How can a small protein cover a greasy patch that is hemmed in by charges? That is the problem posed by this site on the toxin RelG, where leucine, isoleucine, valine and phenylalanine side chains lie among arginines and several acidic residues. The binder here is a helical minibinder of 88 residues.

Target sequence: MTWKVEYLASAAKSFKKIDPQHRRRIRAYLEERVVSLDHPRQLGKPLRGELTEFWRYRVGDYRIICQIQDDRLVVLVVRAAHRKDVYEG

Starting binder: QSLRRRILENMGSMLVMVEENPKIRSLMRSTMRKYGGEEEEEYEEEEEEEEEEYDEDERMMRFFLRTMKKAPGVIRRLMRNIRAIAAQ

This is the structural model for those sequences.
Amino acid sequence: MTWKVEYLASAAKSFKKIDPQHRRRIRAYLEERVVSLDHPRQLGKPLRGELTEFWRYRVGDYRIICQIQDDRLVVLVVRAAHRKDVYEG
Amino acid sequence: QSLRRRILENMGSMLVMVEENPKIRSLMRSTMRKYGGEEEEEYEEEEEEEEEEYDEDERMMRFFLRTMKKAPGVIRRLMRNIRAIAAQ
């Protein structure tokens, strides 16, 4: 009933390199919208192919990839990254 | 549980290092070509080039997870090589 957000160590490390304003937006999105709905899959999209437990979300120019752990009610952040450098415009 | 977490931590670290280091990116692409194979899905071509960069993370994740199941030695060697480059 109560979903939570957790971070892989690598994702947490990358997250600290993101500008504080963007970090706050990403955290709010995950904690206030994604996990508050009891259905973290209502937002975002599944990864393509056989990676059915992985979901991707978009927050501004950032892409957030998570593993949805239904048995533990955890949205585990695996990657938080800016869209490719080529896409800066 | 603990093993699963370690696999995901290694995958996450790989994704970050590939993003940050062109030499590691080149190594990853080479490894995927050699071991990931040319098993193309029966897809039509991808629609837009701009989304191709986003799909690259997903392609690397798919490769990593499939290869951990079928040939984990390949992943262990890859991670060793990636970390060696990163230490330079």
């Amino acid at each position: 009933m109560t979903w939570k957000v957790e971070y892989l160590a690598s994702a947490a490390k990358s997250f600290k390199k993101i500008d504080p304003q963007h970090r706050r937006r990403i955290r709010a999105y995950l904690e206030e919208r994604v996990v508050s709905l009891d259905h973290p899959r209502q937002l975002g999209k599944p990864l393509r192919g056989e990676l059915t437990e992985f979901w991707r979300y978009r927050v501004g120019d950032y892409r957030i990839i998570c593993q949805i752990q239904d048995d533990r009610l955890v949205v585990l952040v695996v990657r938080a990254a800016h869209r490719k450098d080529v896409y800066e415009g | 549980q603990s093993l699963r977490r370690r696999i995901l931590e290694n995958m996450g670290s790989m994704l970050v290092m590939v993003e940050e280091n062109p030499k590691i990116r080149s190594l990853m692409r080479s490894t995927m070509r050699k071991y990931g194979g040319e098993e193309e899905e029966e897809y039509e071509e991808e629609e837009e080039e701009e989304e191709e960069e986003y799909d690259e993370d997903e392609r690397m994740m798919r490769f990593f997870l499939r290869t951990m199941k079928k040939a984990p030695g390949v992943i262990r060697r890859l991670m060793r090589n990636i970390r060696a480059i990163a230490a330079q």

All structures and changes in binding described here are computed by a model, and none is measured. Each candidate is made from the running best, initially the starting binder, and judged against it.

## Candidate 1: E58M

Binder Glu58, in helix 4, lies against target Leu47 and forms a salt bridge with target Arg56. What does E58M do?

Result: Predicted affinity falls. Met58 reaches target Leu47 and Ile65, but the salt bridge disappears and binder Met61 loses its contact with Leu47. The added hydrophobic contact apparently does not repay those losses.

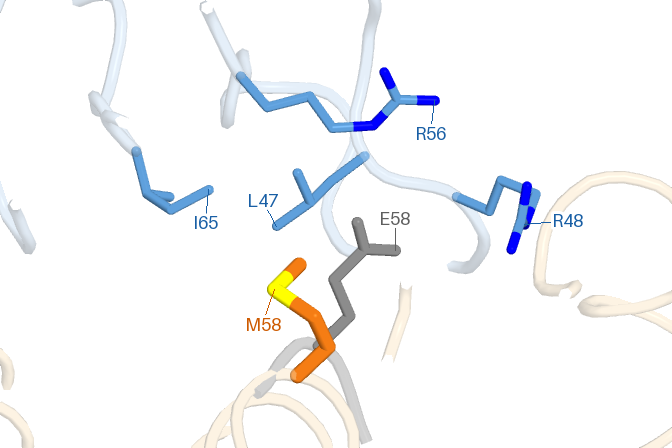
E58M beside target Leu47, Arg48, Arg56 and Ile65, with the old side chain gray, the new one orange and target residues blue. These views use one predicted model apiece and draw its polar contacts as dashes; a bond that most other predictions lack is treated as absent in the text.

## Candidate 2: E9W

In helix 1, binder Glu9 rests against target Leu8 and Ala9 and hydrogen-bonds to the Ala9 backbone. How does E9W fare?

Result: The design is far less likely to bind, by the model, which cannot place it reliably on the target. Tryptophan may be too bulky here, and it lacks the carboxylate that can accept a backbone hydrogen bond.

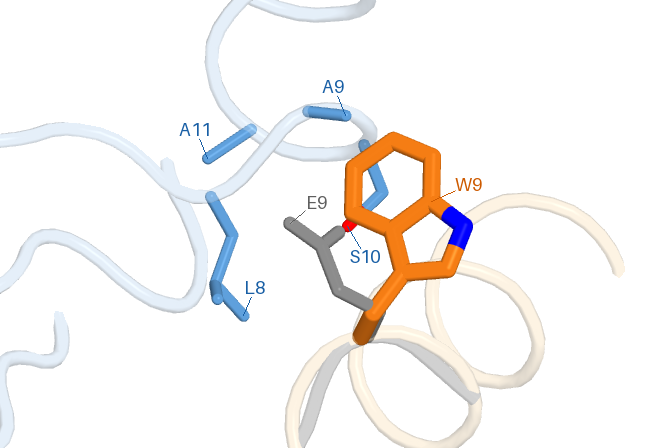
E9W laid onto the earlier pose, near target Leu8, Ala9, Ser10 and Ala11.

## Candidate 3: M11W

Binder Met11, also in helix 1, only grazes target Phe54 and Val78. What follows from M11W?

Result: Predicted affinity falls sharply. No dependable binding arrangement emerges, so the new contacts are unknown. A rigid double ring may not fit where flexible methionine does.

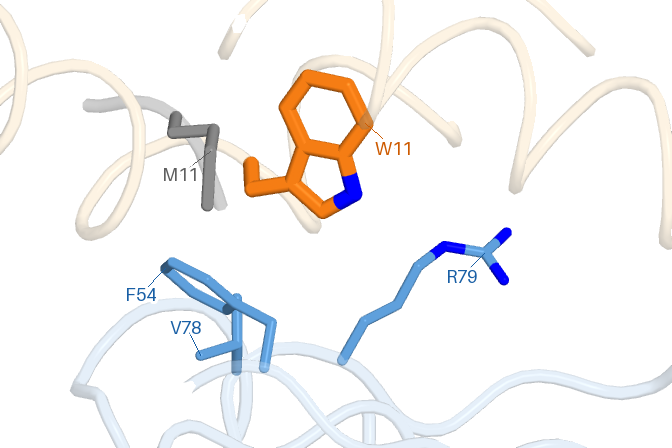
M11W with target Phe54, Val78 and Arg79.

## Candidate 4: Y54I

Binder Tyr54, in helix 4, makes no consistent contact with the target. Does Y54I matter?

Result: It is expected to help, and this candidate becomes the running best. Ile54 settles against target Arg63. Arginine has a hydrocarbon stem beneath its charged tip, which plausibly suits a compact nonpolar neighbor.

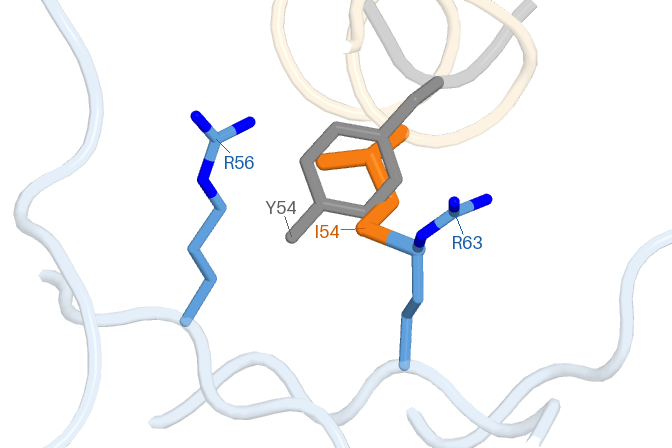
Y54I with target Arg56 and Arg63.

## Candidate 5: E9Y

Binder Glu9 still touches target Leu8 and hydrogen-bonds to the backbone of target Ala9. What happens with E9Y?

Result: There is a large fall in predicted affinity. Tyr9 merely brushes those residues, the binder shifts, and contacts vanish between binder Arg5 and target Leu8 and between binder Arg66 and target Glu50. Both aromatic substitutions suggest that Glu9 helps hold the binder in position.

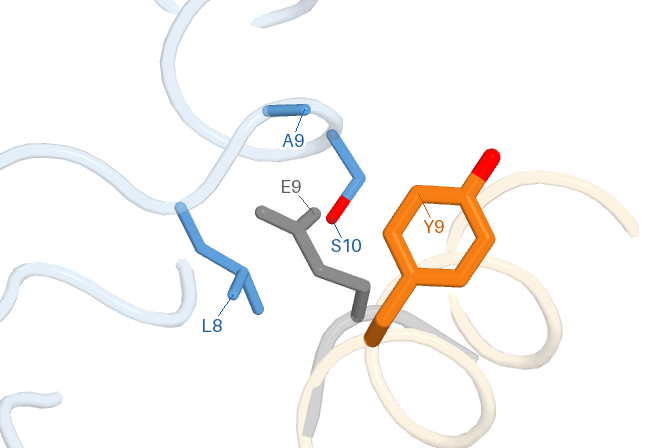
E9Y with target Leu8, Ala9 and Ser10.

## Candidate 6: G12P+M61F

Binder Gly12, in helix 1, lightly touches target Leu8, Ser10 and Val78, while binder Met61, in helix 4, nestles among target Leu47, Phe54 and Ile65. What does G12P+M61F bring?

Result: The pair is expected to hurt badly, and the model finds no convincing placement. Proline could distort the helix, or phenylalanine could crowd the hydrophobic patch, but their effects cannot be separated.

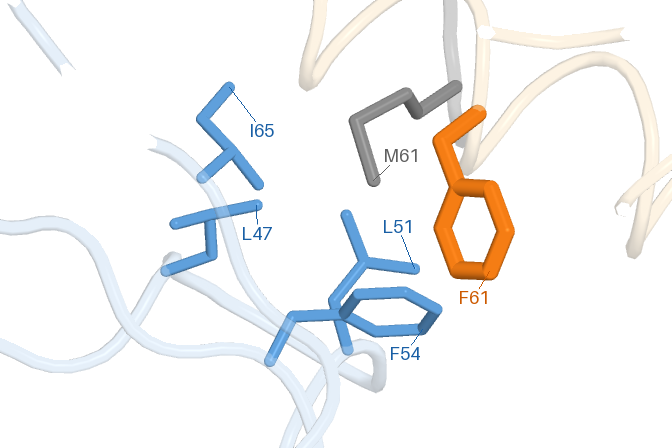
M61F laid onto the earlier pose, among target Leu47, Leu51, Phe54 and Ile65.

## Candidate 7: L8F+E58D

The binder's Leu8, in helix 1, sits against the target's Leu8 and Phe54. Binder Glu58 now contacts target Leu47 and Arg48, hydrogen-bonding to the latter's backbone. How does L8F+E58D compare?

Result: By the model, binding is much less likely. Phe8 keeps the old partners and adds target Gln67. Asp58 retains Leu47 but trades Arg48 for a salt bridge with target Arg63, and binder Asp57 loses its packing against target Arg79. Either the larger ring or the shorter acid could be responsible.

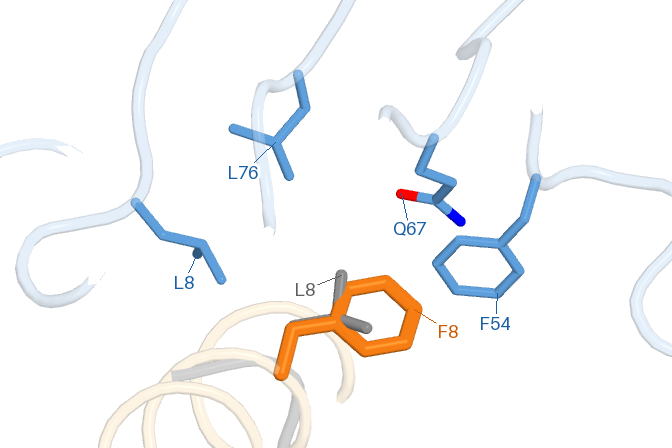
L8F with target Leu8, Phe54, Gln67 and Leu76.

## Candidate 8: E49M

Binder Glu49 sits in a loop with no regular target partner. What is the effect of E49M?

Result: Predicted affinity is about the same, and the substitution is not kept. Met49 finds no partner either, which probably explains the indifference.

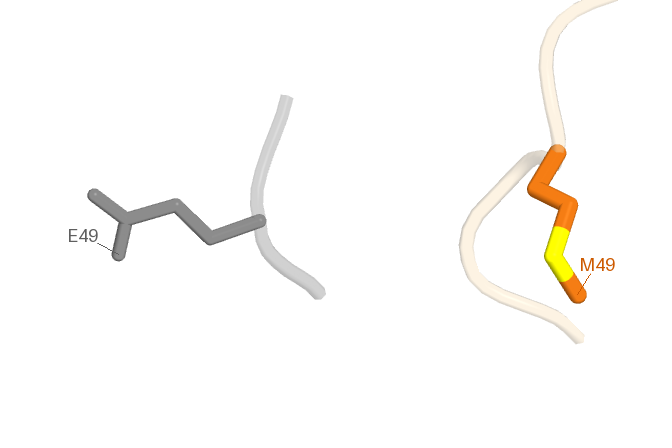
E49M, with the old binder laid onto the new pose and no target residue nearby.

## Candidate 9: E52F+D57G

In helix 4, binder Glu52 has no lasting target contact, whereas binder Asp57 leans on target Arg79 and forms a salt bridge with it. Where does E52F+D57G lead?

Result: Predicted affinity falls steeply, and the binder's placement becomes uncertain. Glycine cannot make the salt bridge and tends to loosen helices, making D57G a plausible cause, although E52F may contribute.

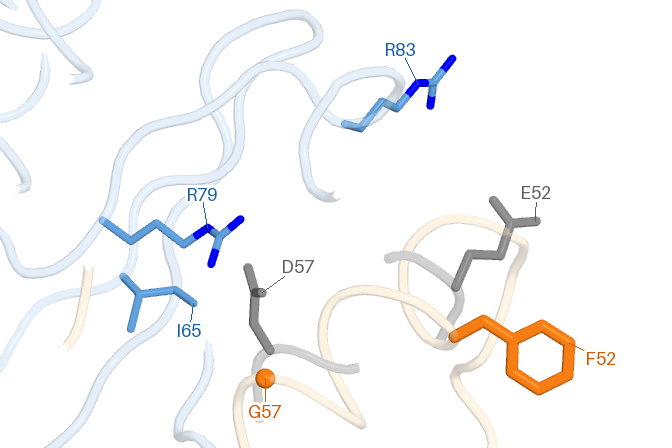
E52F+D57G with target Ile65, Arg79 and Arg83.

## Candidate 10: L15V

Binder Leu15, in helix 1, lies against target Arg79. How does the design respond to L15V?

Result: The model rates it far less likely to bind and gives no trustworthy complex. Valine is shorter and less suited to helices, so it may fail to reach the arginine or may weaken helix 1.

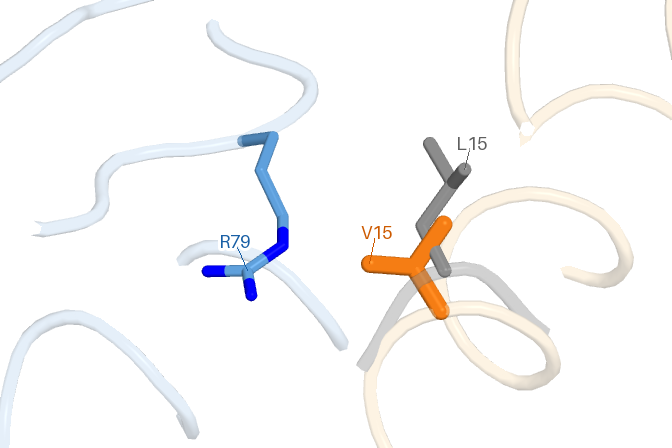
L15V with target Arg79.

## Candidate 11: M11F

In the running best, binder Met11 rests on target Phe54. What does M11F change?

Result: It is expected to hurt greatly. Phe11 meets target Val78 instead, as the binder shifts. Binder Met61 also gains Val78, while binder Glu58 loses its hydrogen bond to the target Arg48 backbone. As with tryptophan, a ring here seems hard to accommodate.

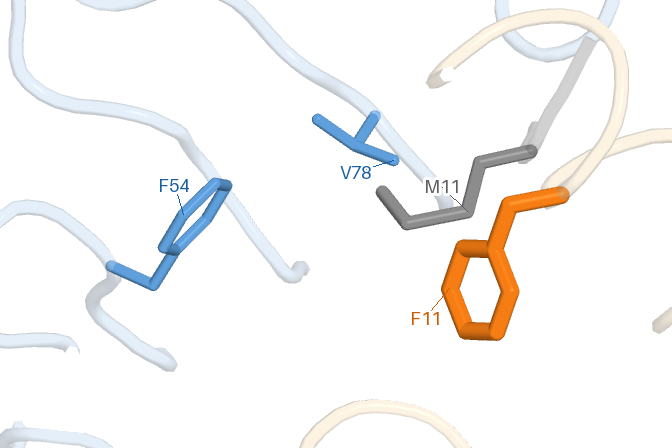
M11F with target Phe54 and Val78.

## Candidate 12: E19S+E47A

Binder Glu19, in helix 1, forms a salt bridge with target Arg79, and binder Glu47 occupies a loop without a stable target contact. What comes of E19S+E47A?

Result: Predicted affinity rises, and both substitutions join Y54I in the running best. Ser19 only skims Arg79, and Ala47 remains unengaged. These contacts do not explain the gain, and neither substitution can be credited alone.

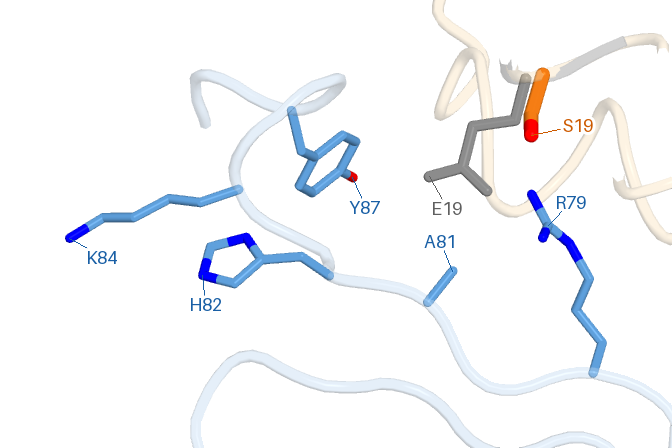
E19S with target Arg79, Ala81, His82, Lys84 and Tyr87.

## Candidate 13: G37R

Binder Gly37 is a loop residue that does not steadily touch the target. What does G37R do?

Result: Predicted affinity holds roughly level, so the running best stands. Arg37 gains no partner. Elsewhere, binder Asp57 hydrogen-bonds to target Tyr87 and binder Leu65 meets target Leu51, apparently to little effect.

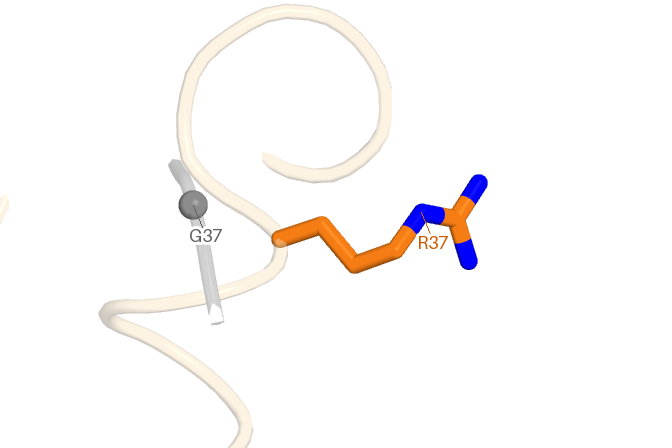
G37R, with the old binder laid onto the new pose and no target residue in range.

## Candidate 14: S30A

Binder Ser30, in helix 2, has no settled contact with the target. How does S30A fare?

Result: The design is about as likely to bind as before, by the model, and serine stays. Alanine generally favors helices, but Ala30 makes no interface contact, so it probably has little influence.

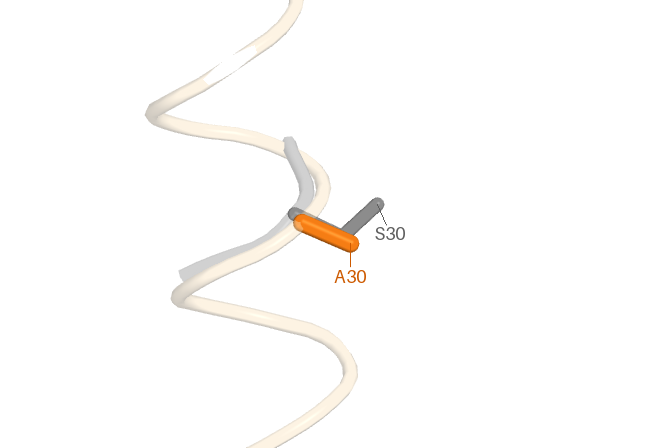
S30A, with no target residue close enough to draw.

## Candidate 15: L8F+E58Q

Binder Leu8 contacts target Leu8 and Phe54, while binder Glu58 touches target Leu47 and hydrogen-bonds to the target Arg48 backbone. What happens with L8F+E58Q?

Result: Predicted affinity falls a long way. Gln58 preserves the glutamate's contacts, and Phe8 again adds target Gln67, so the contacts show no clear cause. Suspicion falls on L8F, shared with candidate 7, but it is never tested alone, and losing the charge at position 58 may also matter.

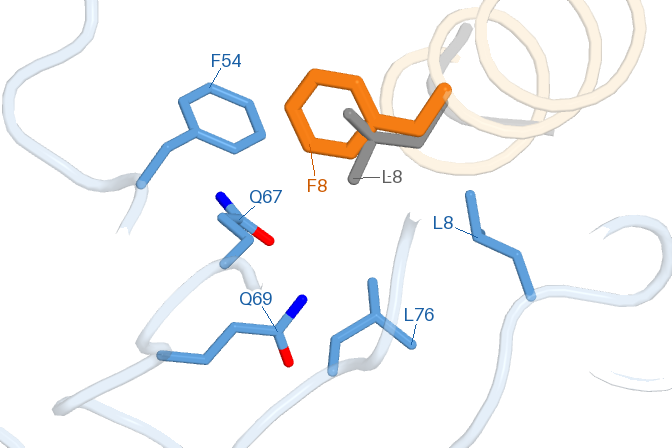
L8F with target Leu8, Phe54, Gln67, Gln69 and Leu76.

## Candidate 16: S26A

Binder Ser26, in helix 2, lacks a regular target partner. Does S26A alter the prediction?

Result: Predicted affinity hardly moves, and the running best is retained. Ala26 stays out of the interface. Binder Glu50 gains a contact with target Arg48, seemingly without benefit.

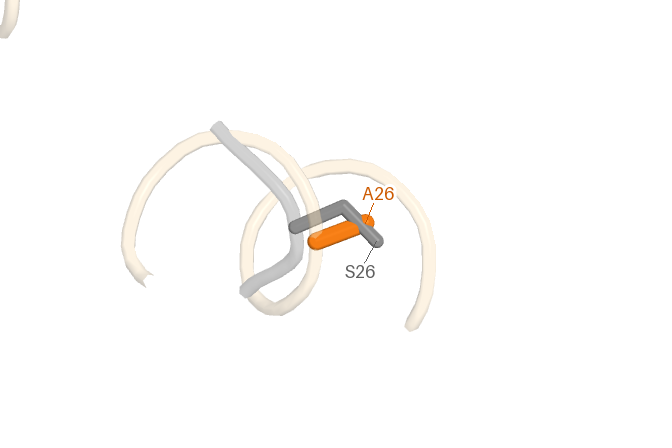
S26A, with no target residue nearby.

## Candidate 17: S13N

Binder Ser13, in helix 1, makes glancing contact with target Ser10. What follows from S13N?

Result: The substitution is expected to hurt. Asn13 touches Ser10 just as lightly, leaving the loss unexplained by contacts. Asparagine's greater size or modest helix preference might play a part.

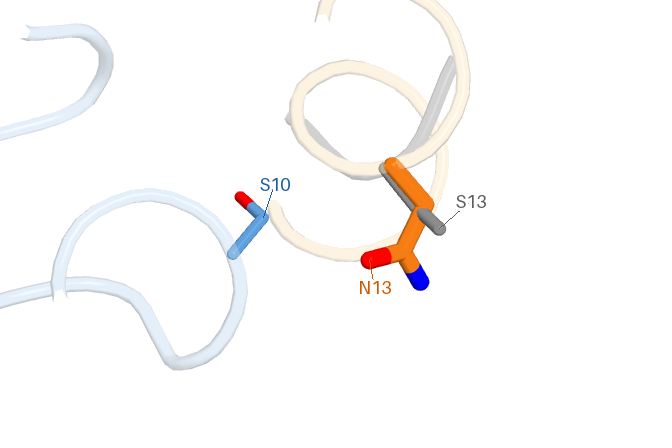
S13N with target Ser10.

## Candidate 18: E53Q

Binder Glu53, in helix 4, forms a salt bridge with target Arg63. How does E53Q compare?

Result: Predicted affinity is essentially unchanged, and glutamate stays. Gln53 loses the bridge, while binder Glu51 pairs with target Arg56 and binder Arg62 meets target Glu50. These new contacts may compensate.

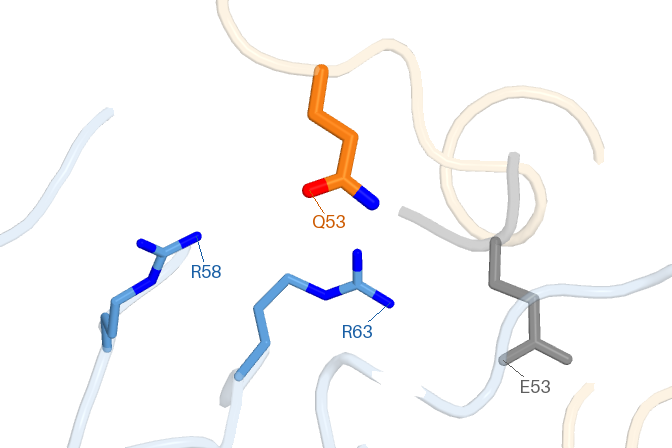
E53Q near target Arg58 and Arg63, with the old binder laid onto the new pose.

## The best design

The best design carries E19S+E47A+Y54I. Its predicted affinity exceeds that of the starting binder, and its interface is modelled with confidence.

Final binder: QSLRRRILENMGSMLVMVSENPKIRSLMRSTMRKYGGEEEEEYEEEAEEEEEEIDEDERMMRFFLRTMKKAPGVIRRLMRNIRAIAAQ

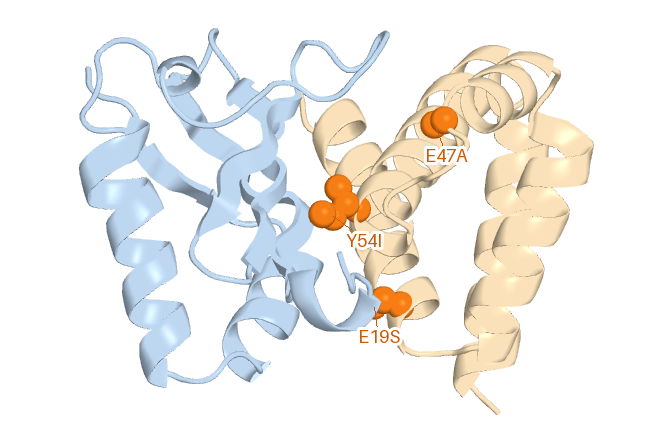
The final complex, with the target pale blue, the binder pale orange and the side chains changed by E19S+E47A+Y54I as orange spheres.

## What does RelG want from a binder?

The predictions favor aliphatic side chains from helices 1 and 4 over the hydrophobic patch. Binder Leu8, Met61 and Leu65 gather around target Phe54, with Met61 also covering target Leu47 and Ile65. Nonpolar residues appear to suit the target's arginines too: leucine is preferred to valine at binder position 15, beside Arg79, and isoleucine to tyrosine at position 54, near Arg63.

Around that center, the favored design hydrogen-bonds to the target's backbone, with binder Arg5 reaching target Tyr7, binder Glu9 reaching target Ala9, and binder Glu58 and Arg62 reaching target Arg48. Salt bridges link binder Asp57 to target Arg63 and Arg79, binder Glu20 to target Lys17, and binder Arg66 to target Glu50. Not every bridge seems necessary, since designs lacking those of binder Glu19 or Glu53 show no predicted loss.

The predictions argue against aromatic rings at binder positions 9 and 11, methionine at 58 and asparagine at 13. Phenylalanine at 8, 52 or 61, proline at 12, glycine at 57 and aspartate or glutamine at 58 also warrant caution, though each is tested only in a pair. Single substitutions away from the interface, in the binder's loops or helix 2, leave predicted affinity about where it is.